Student: This site on a haloacid dehalogenase from Eubacteriales mixes exposed aromatic rings and prolines with lysines, arginines and glutamates. How does a helical minibinder cover the greasy parts without stranding the charges?

The target sequence is MIQAIFCDFYGTLVPKYGPASYEVIRRVCESGSEKNPKAVVAAWWKRYGEKQQAAWGDTFRTQYELALESYQELLEEYHSSEDPKALCDKMAEHWAAPGLCEGAAEFLDRCGLPVWLVTNSDTGYVEQAARQCGISPAGIVTSEMARCPKPHPGIYQLALQLAGLAPDQVVHIGDSLQGDALGPAKLGIRTIWLNTEGRPVPEGVTAAASLSDALEILRSWQQAENQ

The binder starts as MSEEQREAIESAIQEFKELEKELMNADGEEAEEIFSEAQELEAEIFELVDEALEDSEDDEEAAFYFMNKLDQLWDAFEDLKAFFEAAVEE

Structure prediction before any mutation:
Amino acid sequence: MIQAIFCDFYGTLVPKYGPASYEVIRRVCESGSEKNPKAVVAAWWKRYGEKQQAAWGDTFRTQYELALESYQELLEEYHSSEDPKALCDKMAEHWAAPGLCEGAAEFLDRCGLPVWLVTNSDTGYVEQAARQCGISPAGIVTSEMARCPKPHPGIYQLALQLAGLAPDQVVHIGDSLQGDALGPAKLGIRTIWLNTEGRPVPEGVTAAASLSDALEILRSWQQAENQ
Amino acid sequence: MSEEQREAIESAIQEFKELEKELMNADGEEAEEIFSEAQELEAEIFELVDEALEDSEDDEEAAFYFMNKLDQLWDAFEDLKAFFEAAVEE
């Protein structure tokens, strides 16, 4: 019987980017040799993504540390006069106060189950963002707490442990195919991949086009359990 | 940003999704060919976005649209790369 939702945060309930994110990209372009904002974004994601994948076990680093290292390398490459810490602090303004995505408040109001946030972020930002957005999750589980990011199994195992639930008592919802669908499924957690952009759905993956559609799928599964 | 630019970006993204679907069902040399097409298409989408950004330099709403589209393209390309690597395992 489904007892709780594990829900991704950035990219699912709140946007990944906002005005602070745009300002950081603009400052990098204005202060260094790379004037194309597309190139800055691409180089940032490559550096950050590679570092995050390696950030577990003895090599764990927080979201802030990964971002700081990524900006240090990026600004050096572009011969930028910017201070990497100042850029990280500006980006963190968004992390701590992102606002809600369309449909997120309605989803949280109507889902009728405890919602645990399970996210690749630092705990302090998520706690502050939840307060700023006026939402009250049943719990918050972060890569900082687990010392590993999604899709490493440790973060889902920690969430199950803290919620006191078995994998078949939880539905995991989020916008990342790897982190919110394929990863949790390896532990026997049912998943709904939030596929708002209409990407092709791999065999065996349940997808929803919106949080509203995800709620309908959840309801159908709950109804099937009562039969 | 013009409606024509928005439609061109969206159409190219739709073509990228079709390549993603094809790669999920491909192996070996077919997967390599599809991945190469996807890389070329990603570059074309970045060029379309870059041109639209130049035309929308002071438009904050357009900037958010492009930031979100680039993020979505990045996520899709990383997933496609994972499928490709699985399809051509040594």

Tutor: Each edit tests that balance against the parent sequence, the best binder so far. All structures and effects here are computed, with no binding measured.

Student: The first trial is E57→F, at a binder loop glutamate with no steady target contact. Would it bind better or worse?

Tutor: Better, by prediction. The ring settles against target P37, probably covering nonpolar surface that a carboxylate suits poorly. F57 joins the parent sequence.

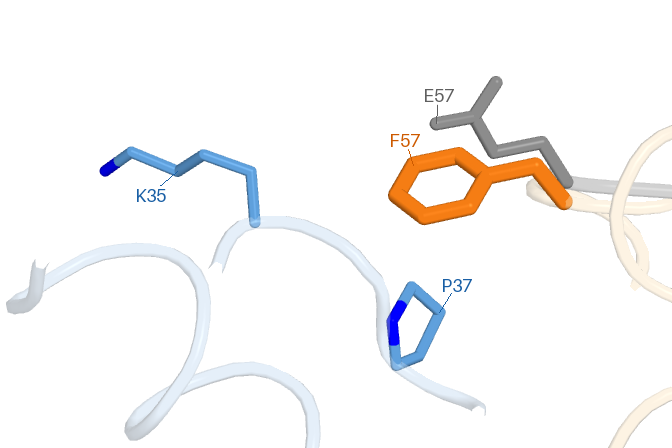
E57→F near target K35 and P37, with the old binder laid onto the new pose; the old side chain is gray, the new one orange and the target's residues blue. These views use one predicted model apiece and draw its polar contacts as dashes; the text follows the consensus of the predictions, so the two can differ.

Student: Next is K17→Y + F64→V. In helix 1, K17 hydrogen-bonds to the backbone of target E197 and touches G198 and P200; in helix 3, F64 meets target G18. Any binding penalty?

Tutor: None; the model gives a bonus, and both edits stay. The new tyrosine lies along target E197, R199 and P200, while V64 still covers G18. Binder N68 gains hydrogen bonds to the backbone of target K16 and Y17. Perhaps the smaller valine lets helix 3 settle, but either edit could be responsible.

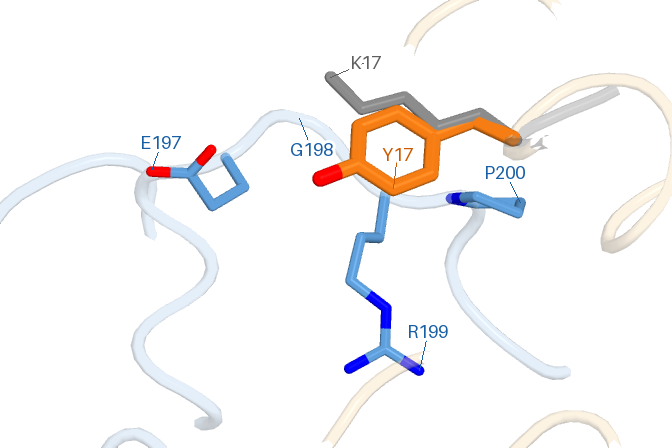
K17→Y beside target E197, G198, R199 and P200.

Student: Tell me whether M67→Q + L70→E affects binding. Both are in helix 3, where M67 rests against target Y17, S21 and Y22, and L70 grazes V41 and W45.

Tutor: It seems to: predicted binding weakens greatly. Q67 hydrogen-bonds to target S21 and touches I25 but leaves both tyrosines, and E70 puts a charge near V41 and W45. This patch probably prefers nonpolar partners.

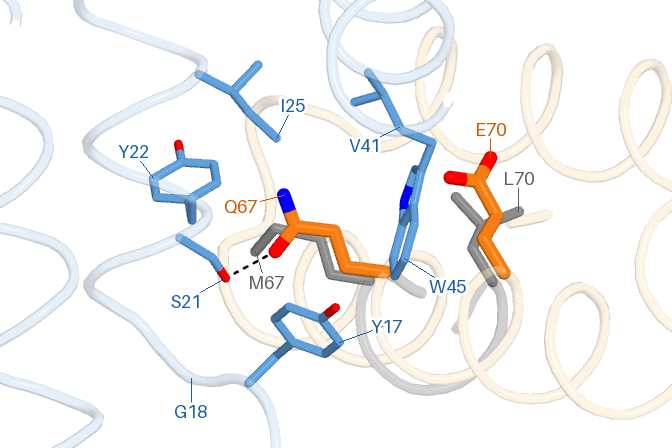
M67→Q + L70→E among target Y17, S21, Y22, I25, V41 and W45.

Student: D79, in helix 3, touches target L177, hydrogen-bonds to Q178 and forms a salt bridge with R199. Would D79→E do better or worse?

Tutor: Worse, the model says. The salt bridge survives, but the hydrogen bond to Q178 goes, and binder F83 loses target L177. The charge is unchanged, so aspartate's shorter reach seems to matter.

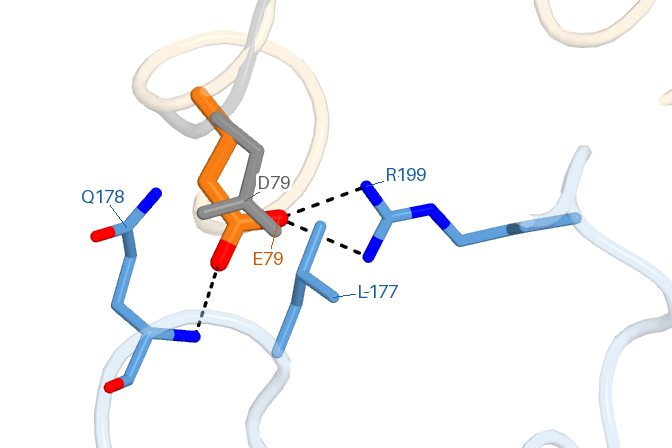
D79→E with target L177, Q178 and R199.

Student: Any penalty from E60→F + D79→G? E60, in helix 3, lies against target P19 and Y22, and D79 has those same partners.

Tutor: Yes, a large predicted penalty. F60 keeps only Y22, and G79 merely brushes Q178. Losing the aspartate's salt bridge and hydrogen bond is a plausible cause, though F60 may contribute.

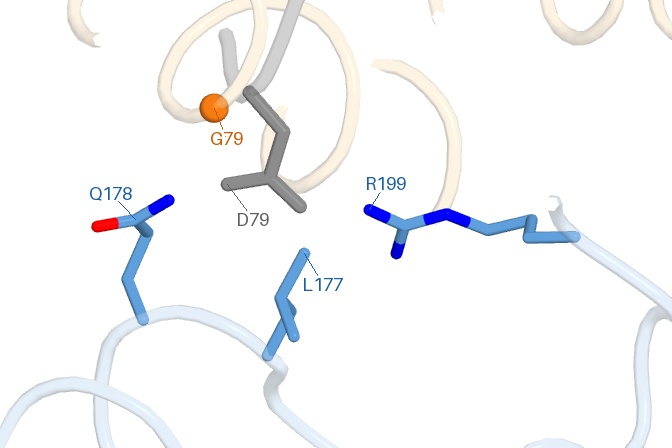
D79→G with target L177, Q178 and R199.

Student: Does E60→R + N68→R affect binding? E60 again starts on target P19 and Y22, while N68, in helix 3, bonds to the backbone of target K16 and Y17.

Tutor: It seems to: modelled binding weakens. R60 hardly reaches its neighbours, and R68 has no steady partner. A short amide probably fits that backbone better than a long arginine, and added positive charge may be unwelcome near target K16 and R26.

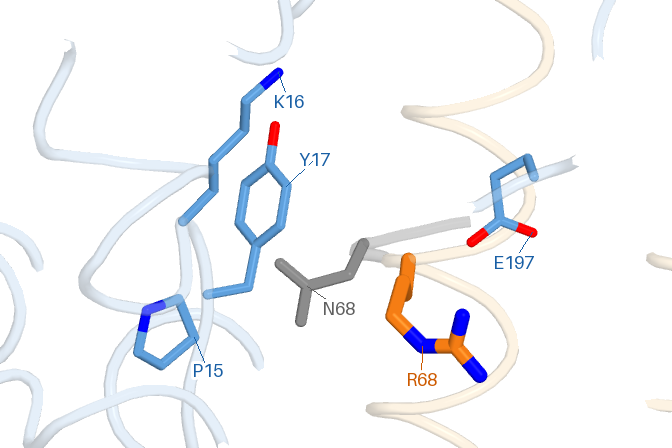
N68→R near target P15, K16, Y17 and E197.

Student: K21 in helix 1 touches target P200, and K69 in helix 3 pairs with target E197. Better or worse with K21→Q + K69→R?

Tutor: Neither; the prediction is about the same, so the parent sequence stands. Q21 still touches P200, and R69 keeps the salt bridge. Each apparently does its predecessor's job.

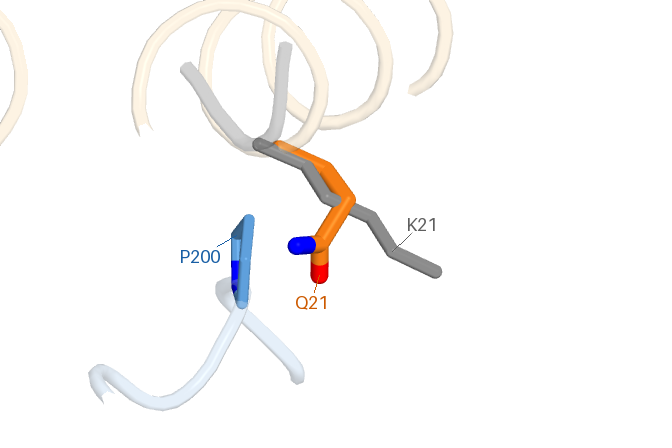
K21→Q against target P200.

Student: Any cost to F57→M + A76→G? In the parent sequence, F57 contacts target Y22, I25, R26 and P37, and A76 in helix 3 touches R199.

Tutor: Yes, a computed penalty. M57 keeps P37 and Y22, including a hydrogen bond from its backbone, but loses I25 and R26. G76 scarcely meets R199. Both cover less surface, and glycine may also loosen the helix.

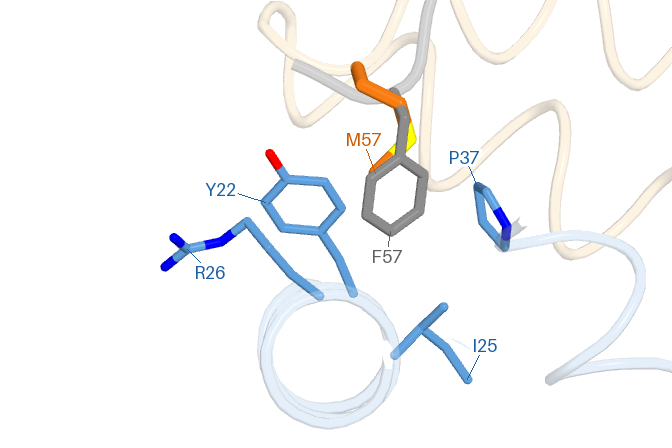
F57→M among target Y22, I25, R26 and P37.

Student: What about E60→F + M67→G? E60 covers target P19 and Y22, and M67 covers target Y17, S21 and Y22. Does binding change?

Tutor: It seems to: predicted binding falls sharply. F60 touches only P19, and G67 offers just a backbone hydrogen bond to Y22. Removing methionine likely leaves a gap, but F60 features in both of its heavy losses and may share the blame.

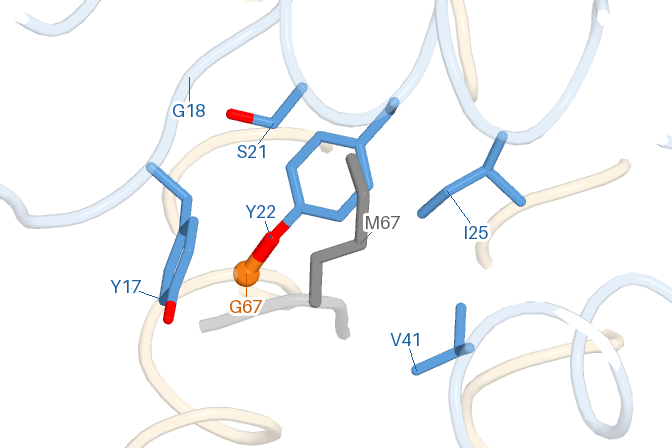
M67→G among target Y17, S21, Y22, I25 and V41.

Student: Would M67→W + D79→Y bind better or worse? They replace the methionine by the target's tyrosines and the aspartate by its Q178 and R199.

Tutor: Far worse, by prediction. The model cannot place the binder reliably, so there are no new contacts to read. The bulky rings may not fit, and tyrosine cannot supply aspartate's charge.

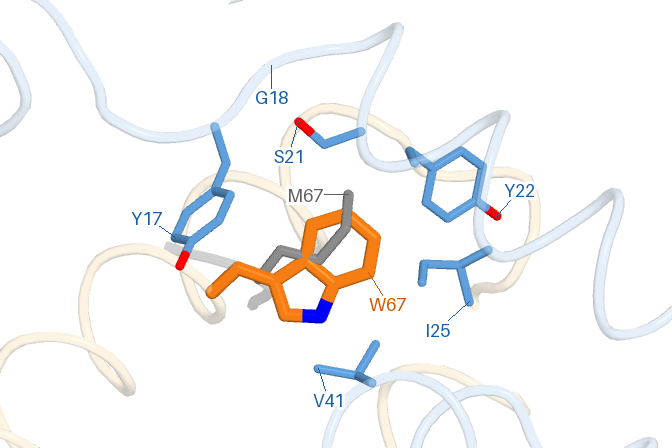
M67→W with target Y17, S21, Y22, I25 and V41.

Student: E78, in helix 3, only skims target Q53. Any penalty from E78→K?

Tutor: None is predicted, and no bonus either, so E78 stays. K78 finds no steady partner. The position is probably peripheral enough to accept either charge.

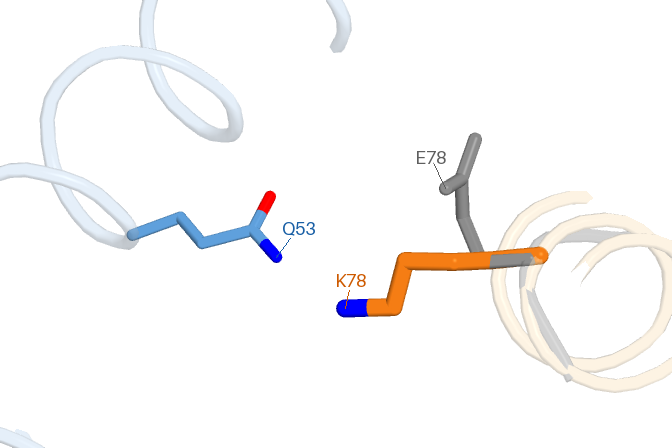
E78→K near target Q53.

Student: Tell me whether E20→R + L53→V matters. E20 in helix 1 forms a salt bridge with target R199 and touches P200; L53 in helix 2 leans on target K38.

Tutor: It seems to: expected binding is much weaker, and the binder's placement becomes uncertain. An arginine facing R199 would turn attraction into repulsion, though the shorter valine could also hurt.

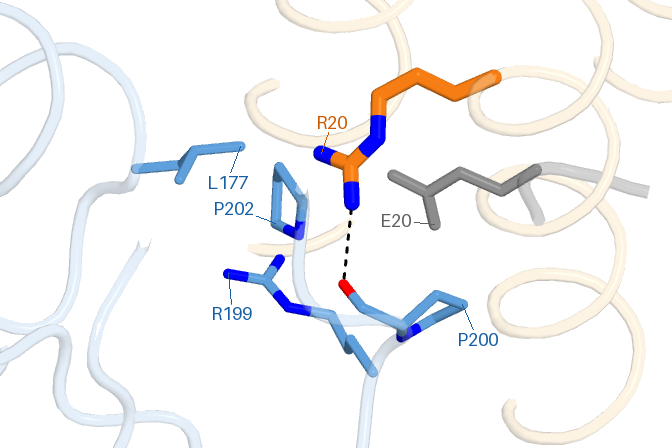
E20→R with target L177, R199, P200 and P202.

Student: And E20→K + N68→Y, replacing that same partner of target R199 and the amide bonded to the target's backbone at K16 and Y17? Better or worse?

Tutor: Far worse in the model, again without a dependable arrangement. Both trials with a positive residue at binder position 20 fare badly, consistent with repulsion from R199. Neither isolates it, and here tyrosine also removes the amide.

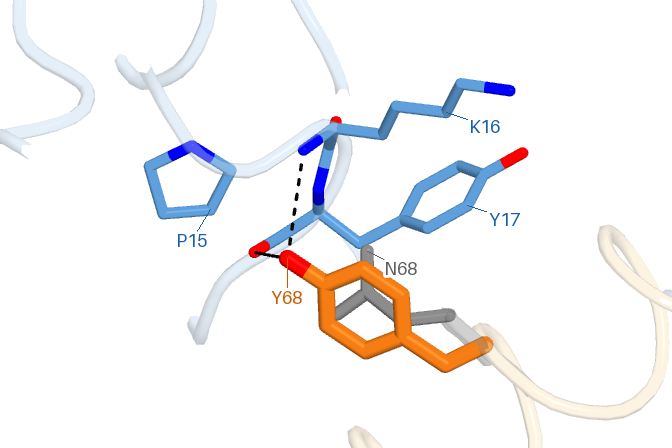
N68→Y with target P15, K16 and Y17.

Student: Any penalty from L53→M + W74→F? L53 touches target K38, and W74 in helix 3 touches target W45.

Tutor: None; it's a predicted bonus, and both edits enter the parent sequence. M53 reaches target P37 as well as K38, and F74 fits against V41, A42 and W45. Binder D71 also gains a hydrogen bond to W45. A flexible chain and a smaller ring may follow this target helix more closely, though their shares can't be separated.

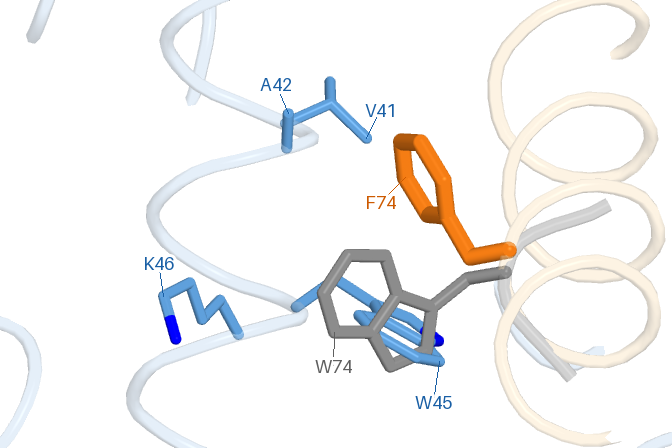
W74→F against target V41, A42, W45 and K46.

Student: Does D50→L + D79→H affect binding? D50 in helix 2 hydrogen-bonds to target N36 and touches K38; D79 still holds target L177, Q178 and R199.

Tutor: It seems to: computed binding weakens greatly, and the binder shifts. L50 meets target V41, while H79 retains only L177. Polar links vanish at two separate places, which may let the binder slide.

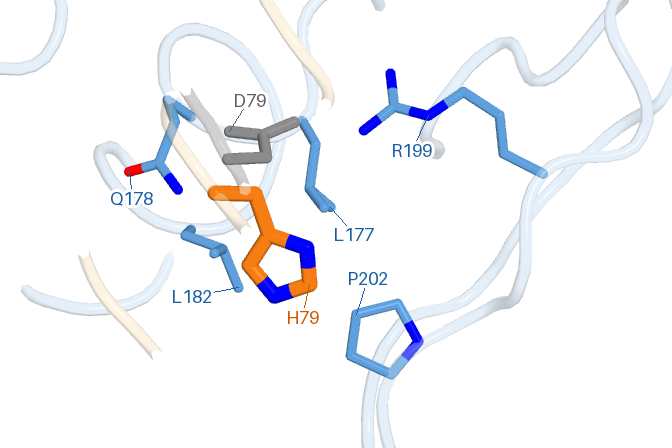
D79→H near target L177, Q178, R199 and P202, with the old binder laid onto the new pose.

Student: E60 touches target P19 and Y22, and F83 in helix 3 touches target L177 and P202. Is E60→D + F83→Y better or worse?

Tutor: Neither; predicted binding is about the same, and the edits are dropped. D60 forms a salt bridge with target R26, but Y83 only brushes L177 and P202. The gain and loss may cancel.

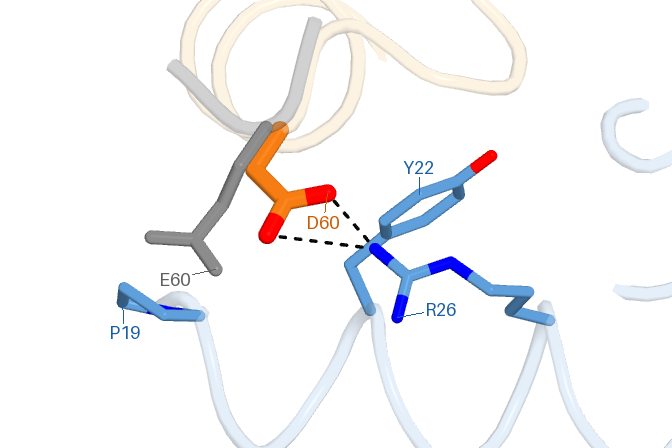
E60→D near target P19, Y22 and R26.

Student: Any cost to F57→L + F74→W? F57 spans target Y22, I25, R26 and P37, while F74 covers V41, A42 and W45.

Tutor: Yes, the model predicts a penalty. L57 loses I25 and R26, just as methionine does, and W74 keeps only W45. Phenylalanine's shape seems to suit both spots, though neither edit is tested alone.

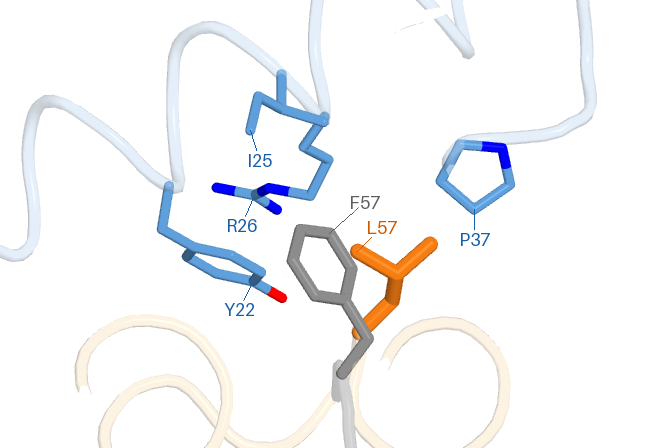
F57→L among target Y22, I25, R26 and P37.

Student: Tell me whether A63→G + D75→E affects binding. In helix 3, A63 touches target Y22 and D75 forms a salt bridge with target K16.

Tutor: It seems to: predicted binding improves, and both edits are kept. G63 has little contact with Y22, and E75 preserves the salt bridge. In helix 2, D50 trades its hydrogen bond to target N36 for a salt bridge with K38, and E54 picks up N36. The binder may settle differently, but the edited residues' own contacts don't explain the gain.

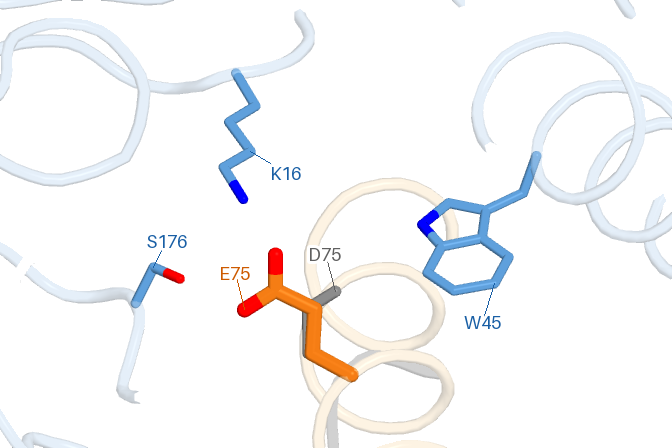
D75→E near target K16, W45 and S176.

Student: Which design comes out best overall?

Tutor: That one, carrying K17→Y + L53→M + E57→F + A63→G + F64→V + W74→F + D75→E. It is predicted to bind far better than the start, with a confidently modelled interface.

Its sequence is MSEEQREAIESAIQEFYELEKELMNADGEEAEEIFSEAQELEAEIFELVDEAMEDSFDDEEAGVYFMNKLDQLFEAFEDLKAFFEAAVEE

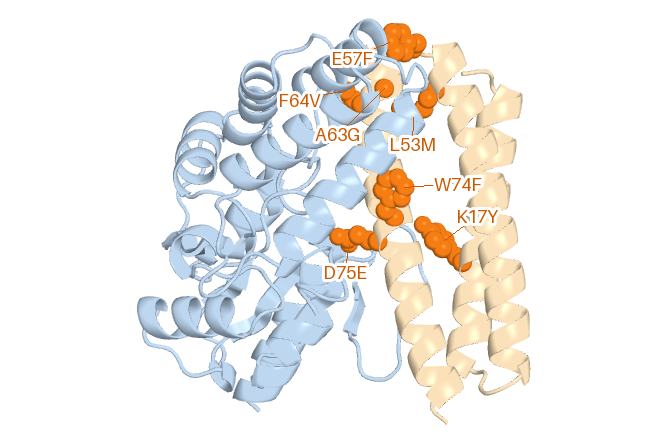
The final complex, with the target pale blue, the binder pale orange and side chains that differ from the start as orange spheres.

Student: So what does this target want from a binder?

Tutor: The predictions favor well-fitted nonpolar side chains along the target's helices: binder F57 and M53 at target P37, M67 among target Y17, S21 and Y22, and F74 against target V41, A42 and W45. At the target's loops they favor precise polar partners: binder D79 for Q178 and R199, E20 for R199, N68 for the backbone of K16 and Y17, and acids at 71 and 75 for K16. Binder D50 pairs with target K38, while positions 21, 69 and 78 tolerate the swaps tried.

They argue against replacing binder D79, even with glutamate. Paired edits also suggest avoiding positive charge at 20, long or bulky residues at 68, and polar, tiny or oversized replacements for M67.